Target, a carrier domain-containing protein from Pararhodobacter marinus: MTHDTLARCIALVEREVPRLQGRVTADLDLAAHDLDSLDVMAFAVEAEDVFQVLIDDSVLDTITSPRTLAEAVDAALRTARPRGPSDNPALYRDADADGEAQAPEDAA

Starting design, an 84-residue minibinder: SLERMRRAIELIRENPPLRPHYDKIMNVYEKIKSDPVERDRAFQLLLIMLRKLREMMARAGKARLARIVQQVIEMVERVRREFQ

The predicted pose of the binder on its target:
């Protein structure tokens, strides 16, 4: 996890939750601040947009703080899973690791 | 077809215990509407959000609300298939 990713995730949470502005730290427990699992999903949606990545669906349930959000983003960056490839978009399409096989995805 | 999905999402706003989640859900709908390149990913994220909401209602013993969310899920899935 890079320092830049964490700082940007902190800023993202502050932007989305103005009442916490200036009070969001790396290890802030989102649930303790009245943010439910849908709020966490909303952060993930915005993070995928901001960082242009696909966060692995299995990791989404592990996000409890800005640090764990940033870890999920960095994991996506390290696996070279940028948003918008012509590959498969889903976790179960990890066999999209047959990677080039999806290039002929129009095989009807 | 997106309009049918939007109308289904209005069920969230029309049921007060679900209403606090409407803006988050509508935000993802707007991404589906506005971004054809990332549309299918936005559909996936929307369905994940709706399934989590359904689970929350079921755990709270709100079976009727969980069924309403299920109706929204089914419409979103139907519309998603139209874009594939």
């Amino acid at each position: 996890m890079t320092h830049d990713t964490l700082a940007r995730c902190i800023a993202l949470v502050e932007r989305e939750v103005p009442r916490l502005q200036g009070r969001v730290t790396a290890d802030l427990d989102l649930a303790a601040h009245d943010l439910d699992s849908l709020d966490v999903m909303a952060f993930a949606v915005e993070a995928e947009d901001v960082f242009q990545v696909l966060i692995d669906d299995s990791v989404l349930d592990t996000i409890t703080s800005p640090r764990t959000l940033a870890e999920a983003v960095d994991a996506a960056l390290r696996t070279a899973r940028p948003r918008g490839p012509s590959d498969n978009p889903a976790l179960y399409r990890d066999a999209d690791a047959d990677g080039e096989a999806q290039a002929p995805e129009d095989a009807a | 077809s997106l309009e049918r999905m939007r109308r289904a999402i209005e069920l969230i706003r029309e049921n007060p215990p679900l209403r606090p989640h409407y803006d988050k859900i509508m935000n993802v709908y707007e991404k589906i509407k506005s971004d054809p390149v990332e549309r299918d990913r936005a559909f996936q994220l929307l369905l994940i959000m709706l399934r989590k909401l359904r689970e929350m209602m079921a755990r709270a013993g709100k079976a009727r609300l969980a069924r309403i969310v299920q109706q929204v899920i089914e419409m979103v899935e139907r519309v998603r298939r139209e874009f594939q």

The site centres on a target helix whose nonpolar L38, M41, A42 and V45 are bordered by acidic residues, including D36, D39, E46, E48, D49, D57 and D61. The binder meets it mainly through helices 2 and 3. All structures and outcomes here are computed predictions, not laboratory findings. Each design is made from, and compared with, the incumbent, the best design so far.

## Design 1

What do K31N, M49V and K52S do together?

Result: They are predicted to destabilize the complex greatly, and no reliable pose emerges. Binder K31 had paired with target E46 and D49, and K52 with target D61, while M49 touched target M41. Lost charge and reduced packing could both matter.

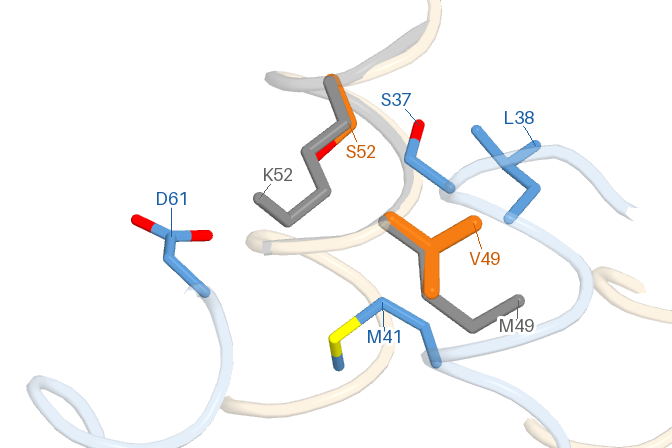
K52S and M49V on the earlier pose, old side chains gray and new orange, with target S37, L38, M41 and D61 blue. Only one of the repeated predictions is pictured each time, with dashes for its possible hydrogen bonds; only those that persist from model to model count as bonds in the text.

## Design 2

Does P16E, in helix 2, make a difference?

Result: Predicted binding is about unchanged, and the incumbent stays. The pose shifts, but neither proline nor glutamate keeps contact with the target.

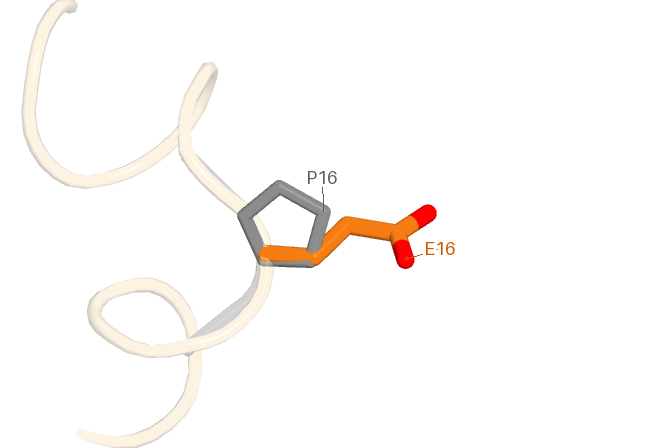
P16E, with the old binder overlaid on the new pose and no target residue close enough to draw.

## Design 3

How does H21F, in helix 2, fare?

Result: It makes a far poorer predicted binder, with no dependable pose. Histidine had rested against target L38. Phenylalanine keeps a ring but lacks polar atoms, which this position may need.

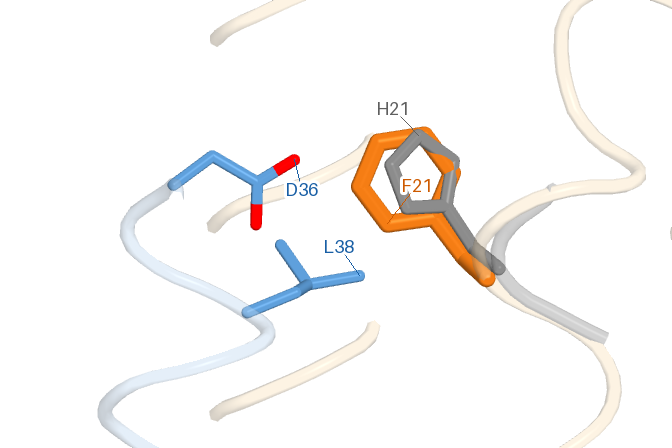
H21F on the earlier pose, beside target D36 and L38.

## Design 4

What about H21Y with S34R and M75E?

Result: This design outperforms the incumbent in silico and replaces it. In a shifted pose, binder Y21 still meets target L38 and adds a hydrogen bond to target D36. Binder positions 34 and 75 make no lasting contact before or after. The tyrosine hydroxyl is a plausible contributor, though its effect is not isolated.

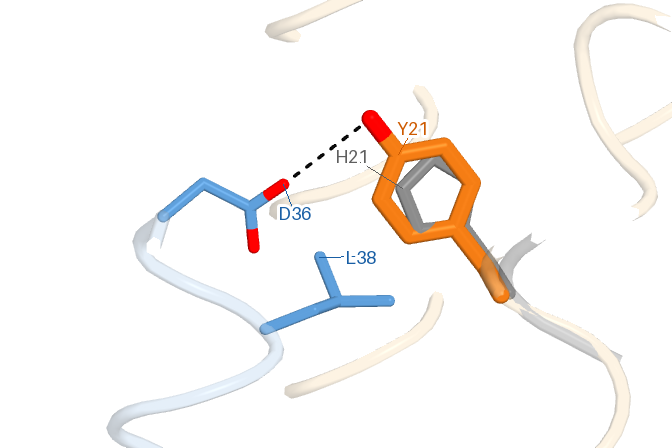
H21Y with target D36 and L38.

## Design 5

What follows from K24S, K31R and Q44E?

Result: The design is predicted to bind far more weakly and cannot be placed reliably. Serine cannot keep binder K24's salt bridge to target D39, and arginine reshapes the partner of target E46 and D49. Binder Q44 had no regular contact, but added negative charge may suit this acidic target poorly.

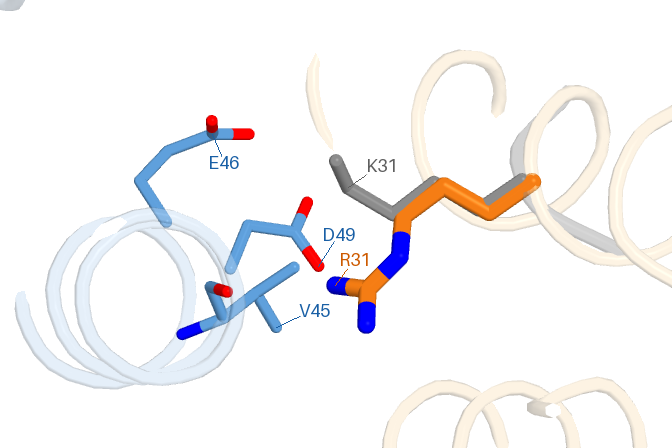
K31R on the earlier pose, with target V45, E46 and D49.

## Design 6

What does R41Y do in helix 3?

Result: It is predicted to destabilize the complex severely, leaving the pose uncertain. The arginine had formed salt bridges with target E48 and D57, lain against L54 and hydrogen-bonded to the I55 backbone. Neutral tyrosine probably cannot sustain that network.

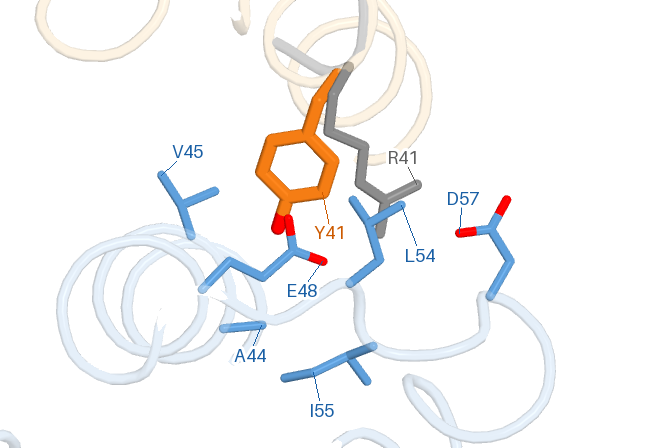
R41Y on the earlier pose, among target E48, L54, I55 and D57.

## Design 7

How do Y21F, R41I and M49F combine?

Result: They underperform badly in silico, with no trustworthy pose. The binder gives up its hydroxyl for target D36 and its charge for target E48 and D57, while a rigid ring replaces the methionine against target M41. Any of these may contribute.

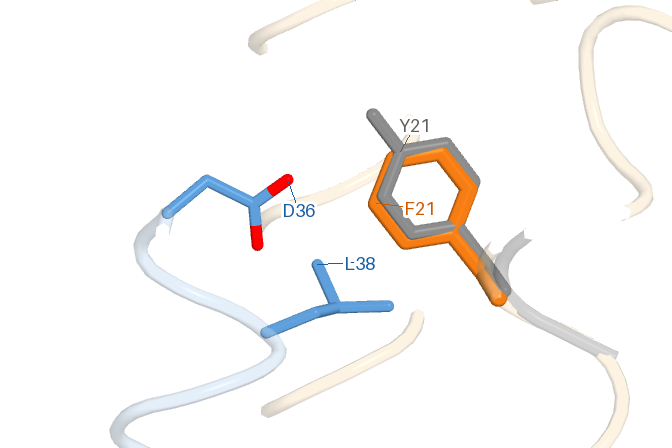
Y21F on the earlier pose, near target D36 and L38.

## Design 8

What happens with L11R, E38R and Q71R?

Result: The design is predicted to bind more tightly and becomes the incumbent. Binder loop residue E38 had paired with target R83; R38 instead lies against target E48 and Q52 and hydrogen-bonds to the E48 backbone. Binder positions 11 and 71 remain without steady contacts, and Y21 loses its bond to target D36. The new loop contacts, the greater positive charge, or both may explain the gain.

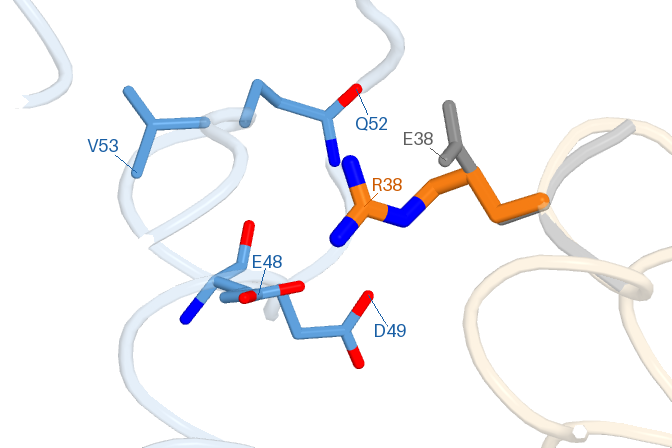
E38R, with the old binder on the new pose, beside target E48, D49, Q52 and V53.

## Design 9

Where do E3D, K33E and K52Y lead?

Result: They give a much poorer predicted binder. Binder position 33 loses a salt bridge to target E105. Binder Y52 keeps contact with target M41 and reaches S37, but its link to target D61 changes from salt bridge to hydrogen bond. Binder position 3 stays out of contact, so the lost charge pairs are the likelier cause.

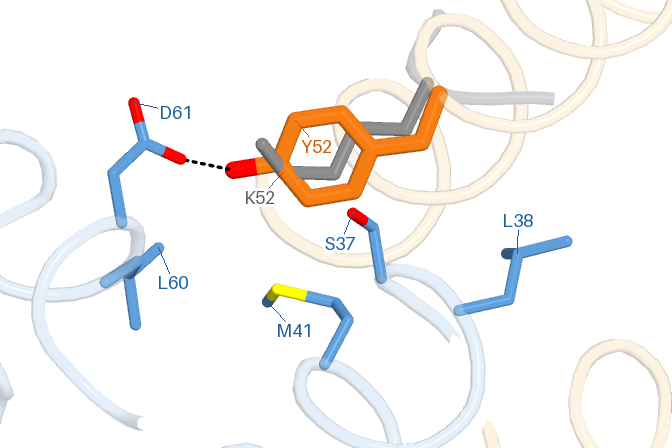
K52Y with target S37, M41 and D61.

## Design 10

What does M49F, in helix 3, do alone?

Result: The design is predicted to bind more weakly. The ring touches target L38 as well as M41, and binder M56 gains contact with L38 while binder K24 loses it. These contacts do not clearly explain the decline, though flexible methionine may simply fit better.

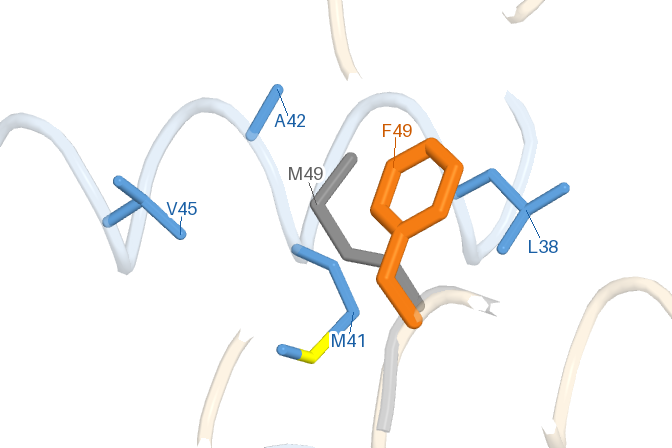
M49F with target L38, M41, A42 and V45.

## Design 11

How does K24M, in helix 2, compare?

Result: It is predicted to stabilize the complex and is carried forward. Methionine gives up the salt bridge to target D39 but still lies against L38 and A42. Binder Y21 regains its bond to target D36, and binder M49 replaces L53 against target L38. This spot apparently values nonpolar packing above a charge pair.

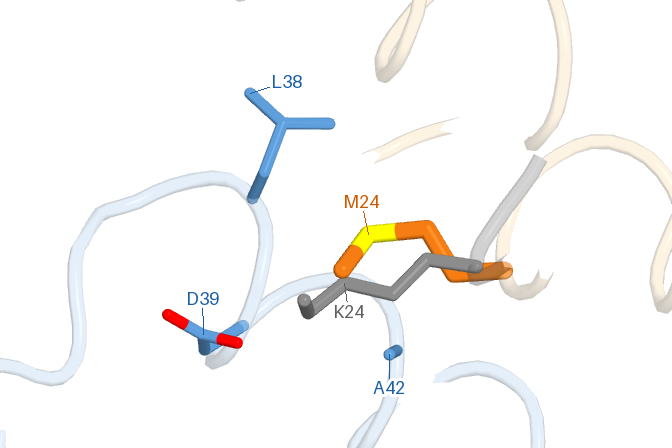
K24M with target L38, D39 and A42.

## Design 12

What comes of K31R, I48A and M49L?

Result: Predicted binding is far weaker, and the pose is doubtful. Alanine shortens a side chain that covered target M41, leucine alters one that met L38 and M41, and arginine again replaces the lysine serving target E46 and D49. Their effects cannot be separated.

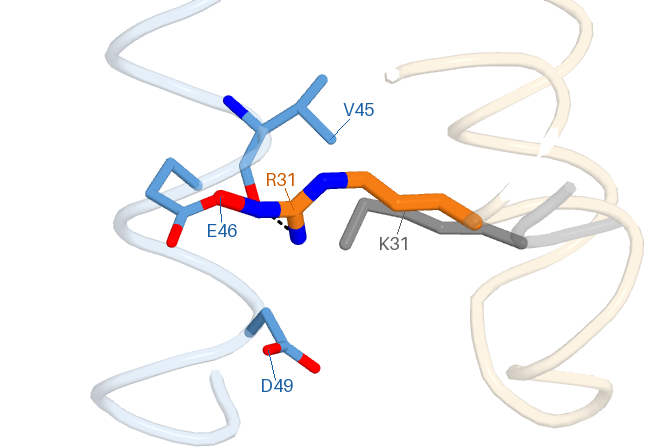
K31R with target V45, E46 and D49.

## Design 13

How do M24L, R38E and M56K fare?

Result: The trio underperforms heavily in silico, yielding no reliable pose. In the incumbent, binder R38 forms a salt bridge with target E48, which glutamate would probably repel. Binder M24 and M56 both touch target L38, so packing may suffer too.

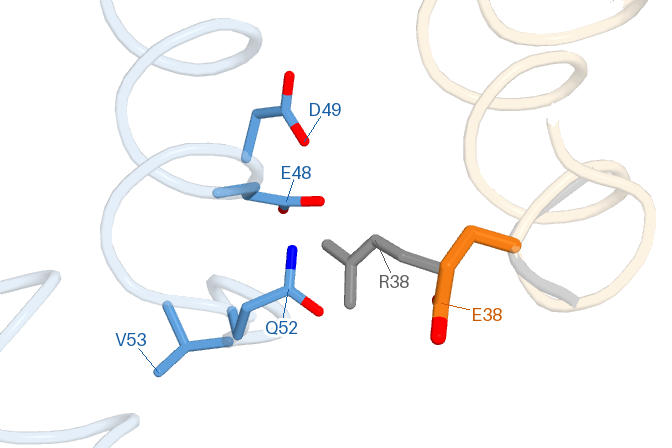
R38E on the earlier pose, with target E48, D49, Q52 and V53.

## Design 14

What about R38H, L45M and M49F?

Result: This is a far poorer predicted binder, with no settled placement. Mostly neutral histidine is unlikely to keep the salt bridge to target E48. Binder L45 had fitted against target V45 and E48, and M49F is already unfavorable alone.

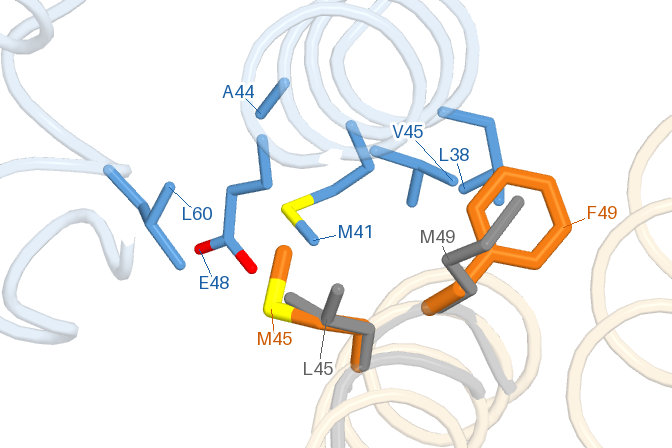
L45M and M49F on the earlier pose, with target L38, M41, V45 and E48.

## Design 15

What is the effect of Y21K, R41D and K52S?

Result: They are predicted to destabilize the complex sharply, and no credible pose remains. The binder loses its partners for target D36, E48, D57 and D61, and the new aspartate probably faces like charges.

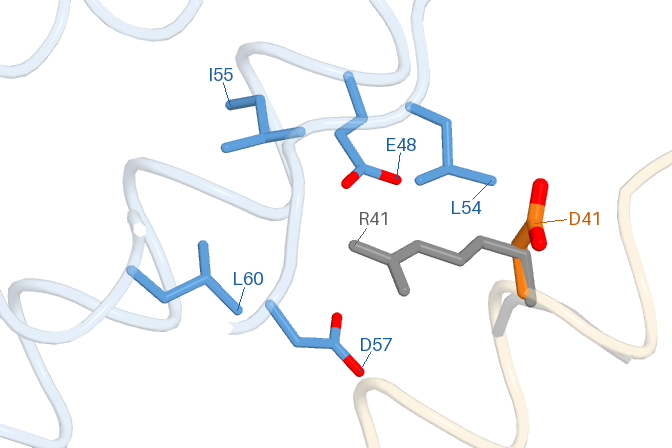
R41D on the earlier pose, with target E48, L54, I55 and D57.

## Design 16

How do M24K, M56I and R64K compare?

Result: The design underperforms in silico. Binder K24 recovers its salt bridge to target D39, while I56 only grazes target D36, S37 and L38, where methionine had rested on D36 and L38. Binder position 64 makes no lasting contact. Undoing K24M probably contributes, perhaps alongside looser packing.

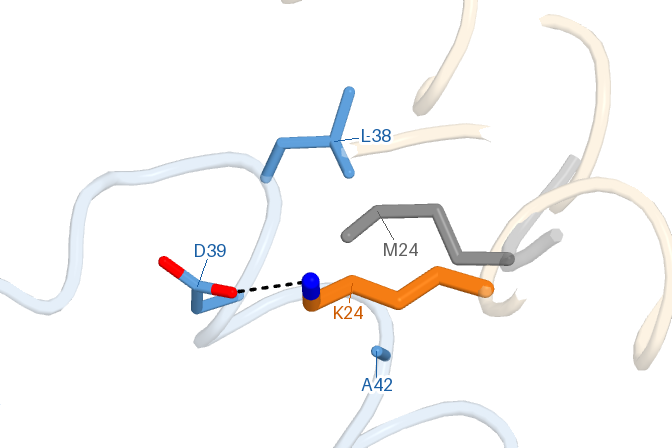
M24K with target L38, D39 and A42.

## Design 17

What do V28T, L45M and M49H bring?

Result: Much weaker binding is predicted, without a dependable pose. Binder V28 and L45 had covered target V45, and M49 had covered target L38 and M41. Polar threonine and histidine may be ill suited to this greasy strip.

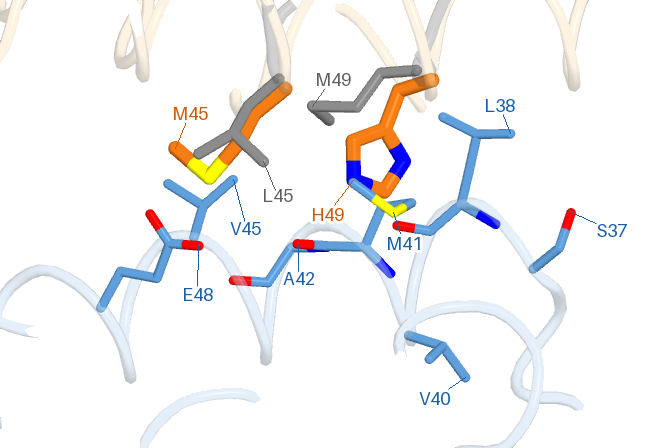
L45M and M49H on the earlier pose, with target L38, M41, V45 and E48.

## Design 18

What happens with M24Q, I48L and R78E?

Result: They make a far poorer predicted binder. Binder Q24 hydrogen-bonds to target D39 and keeps A42 but leaves L38. Binder L48 retains target M41 and adds D57, while binder M56 loses target D36. R78E reverses a charge with no steady contact. Lost packing and a more negative binder are both possible causes.

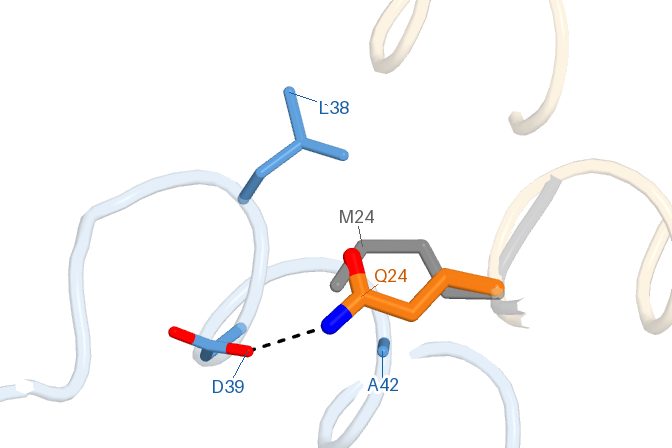
M24Q, with the old binder on the new pose, beside target L38, D39 and A42.

## What the target wants

The best is design 11, a far better predicted binder than the start, carrying L11R, H21Y, K24M, S34R, E38R, Q71R and M75E: SLERMRRAIERIRENPPLRPYYDMIMNVYEKIKRDPVRRDRAFQLLLIMLRKLREMMARAGKARLARIVQRVIEEVERVRREFQ

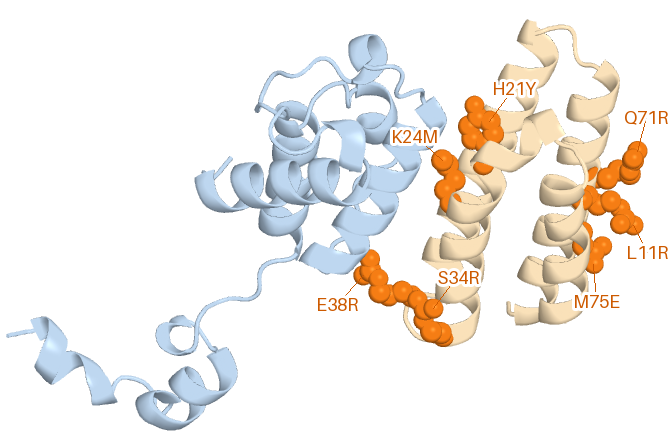
The final complex, target pale blue and binder pale orange, with side chains changed from the start as orange spheres.

The predictions favor a nonpolar centre, with binder M24, V28, L45, I48, M49 and M56 covering target L38, M41, A42 and V45. Single swaps support methionine over lysine at binder position 24 and over phenylalanine at 49.

Around that centre, they favor positive or hydrogen-bonding side chains. Binder R41 serves target E48 and D57, K31 serves target E46 and D49, R38 serves target E48, and K52 serves target D61. Binder N27 bonds to target E46, and position 21 appears to want a ring with a polar group near target D36.

The clearest swaps to avoid are H21F, R41Y and, less severely, M49F. Combined swaps also argue, less directly, against removing the binder's positive charges at the rim or making its centre smaller or more polar.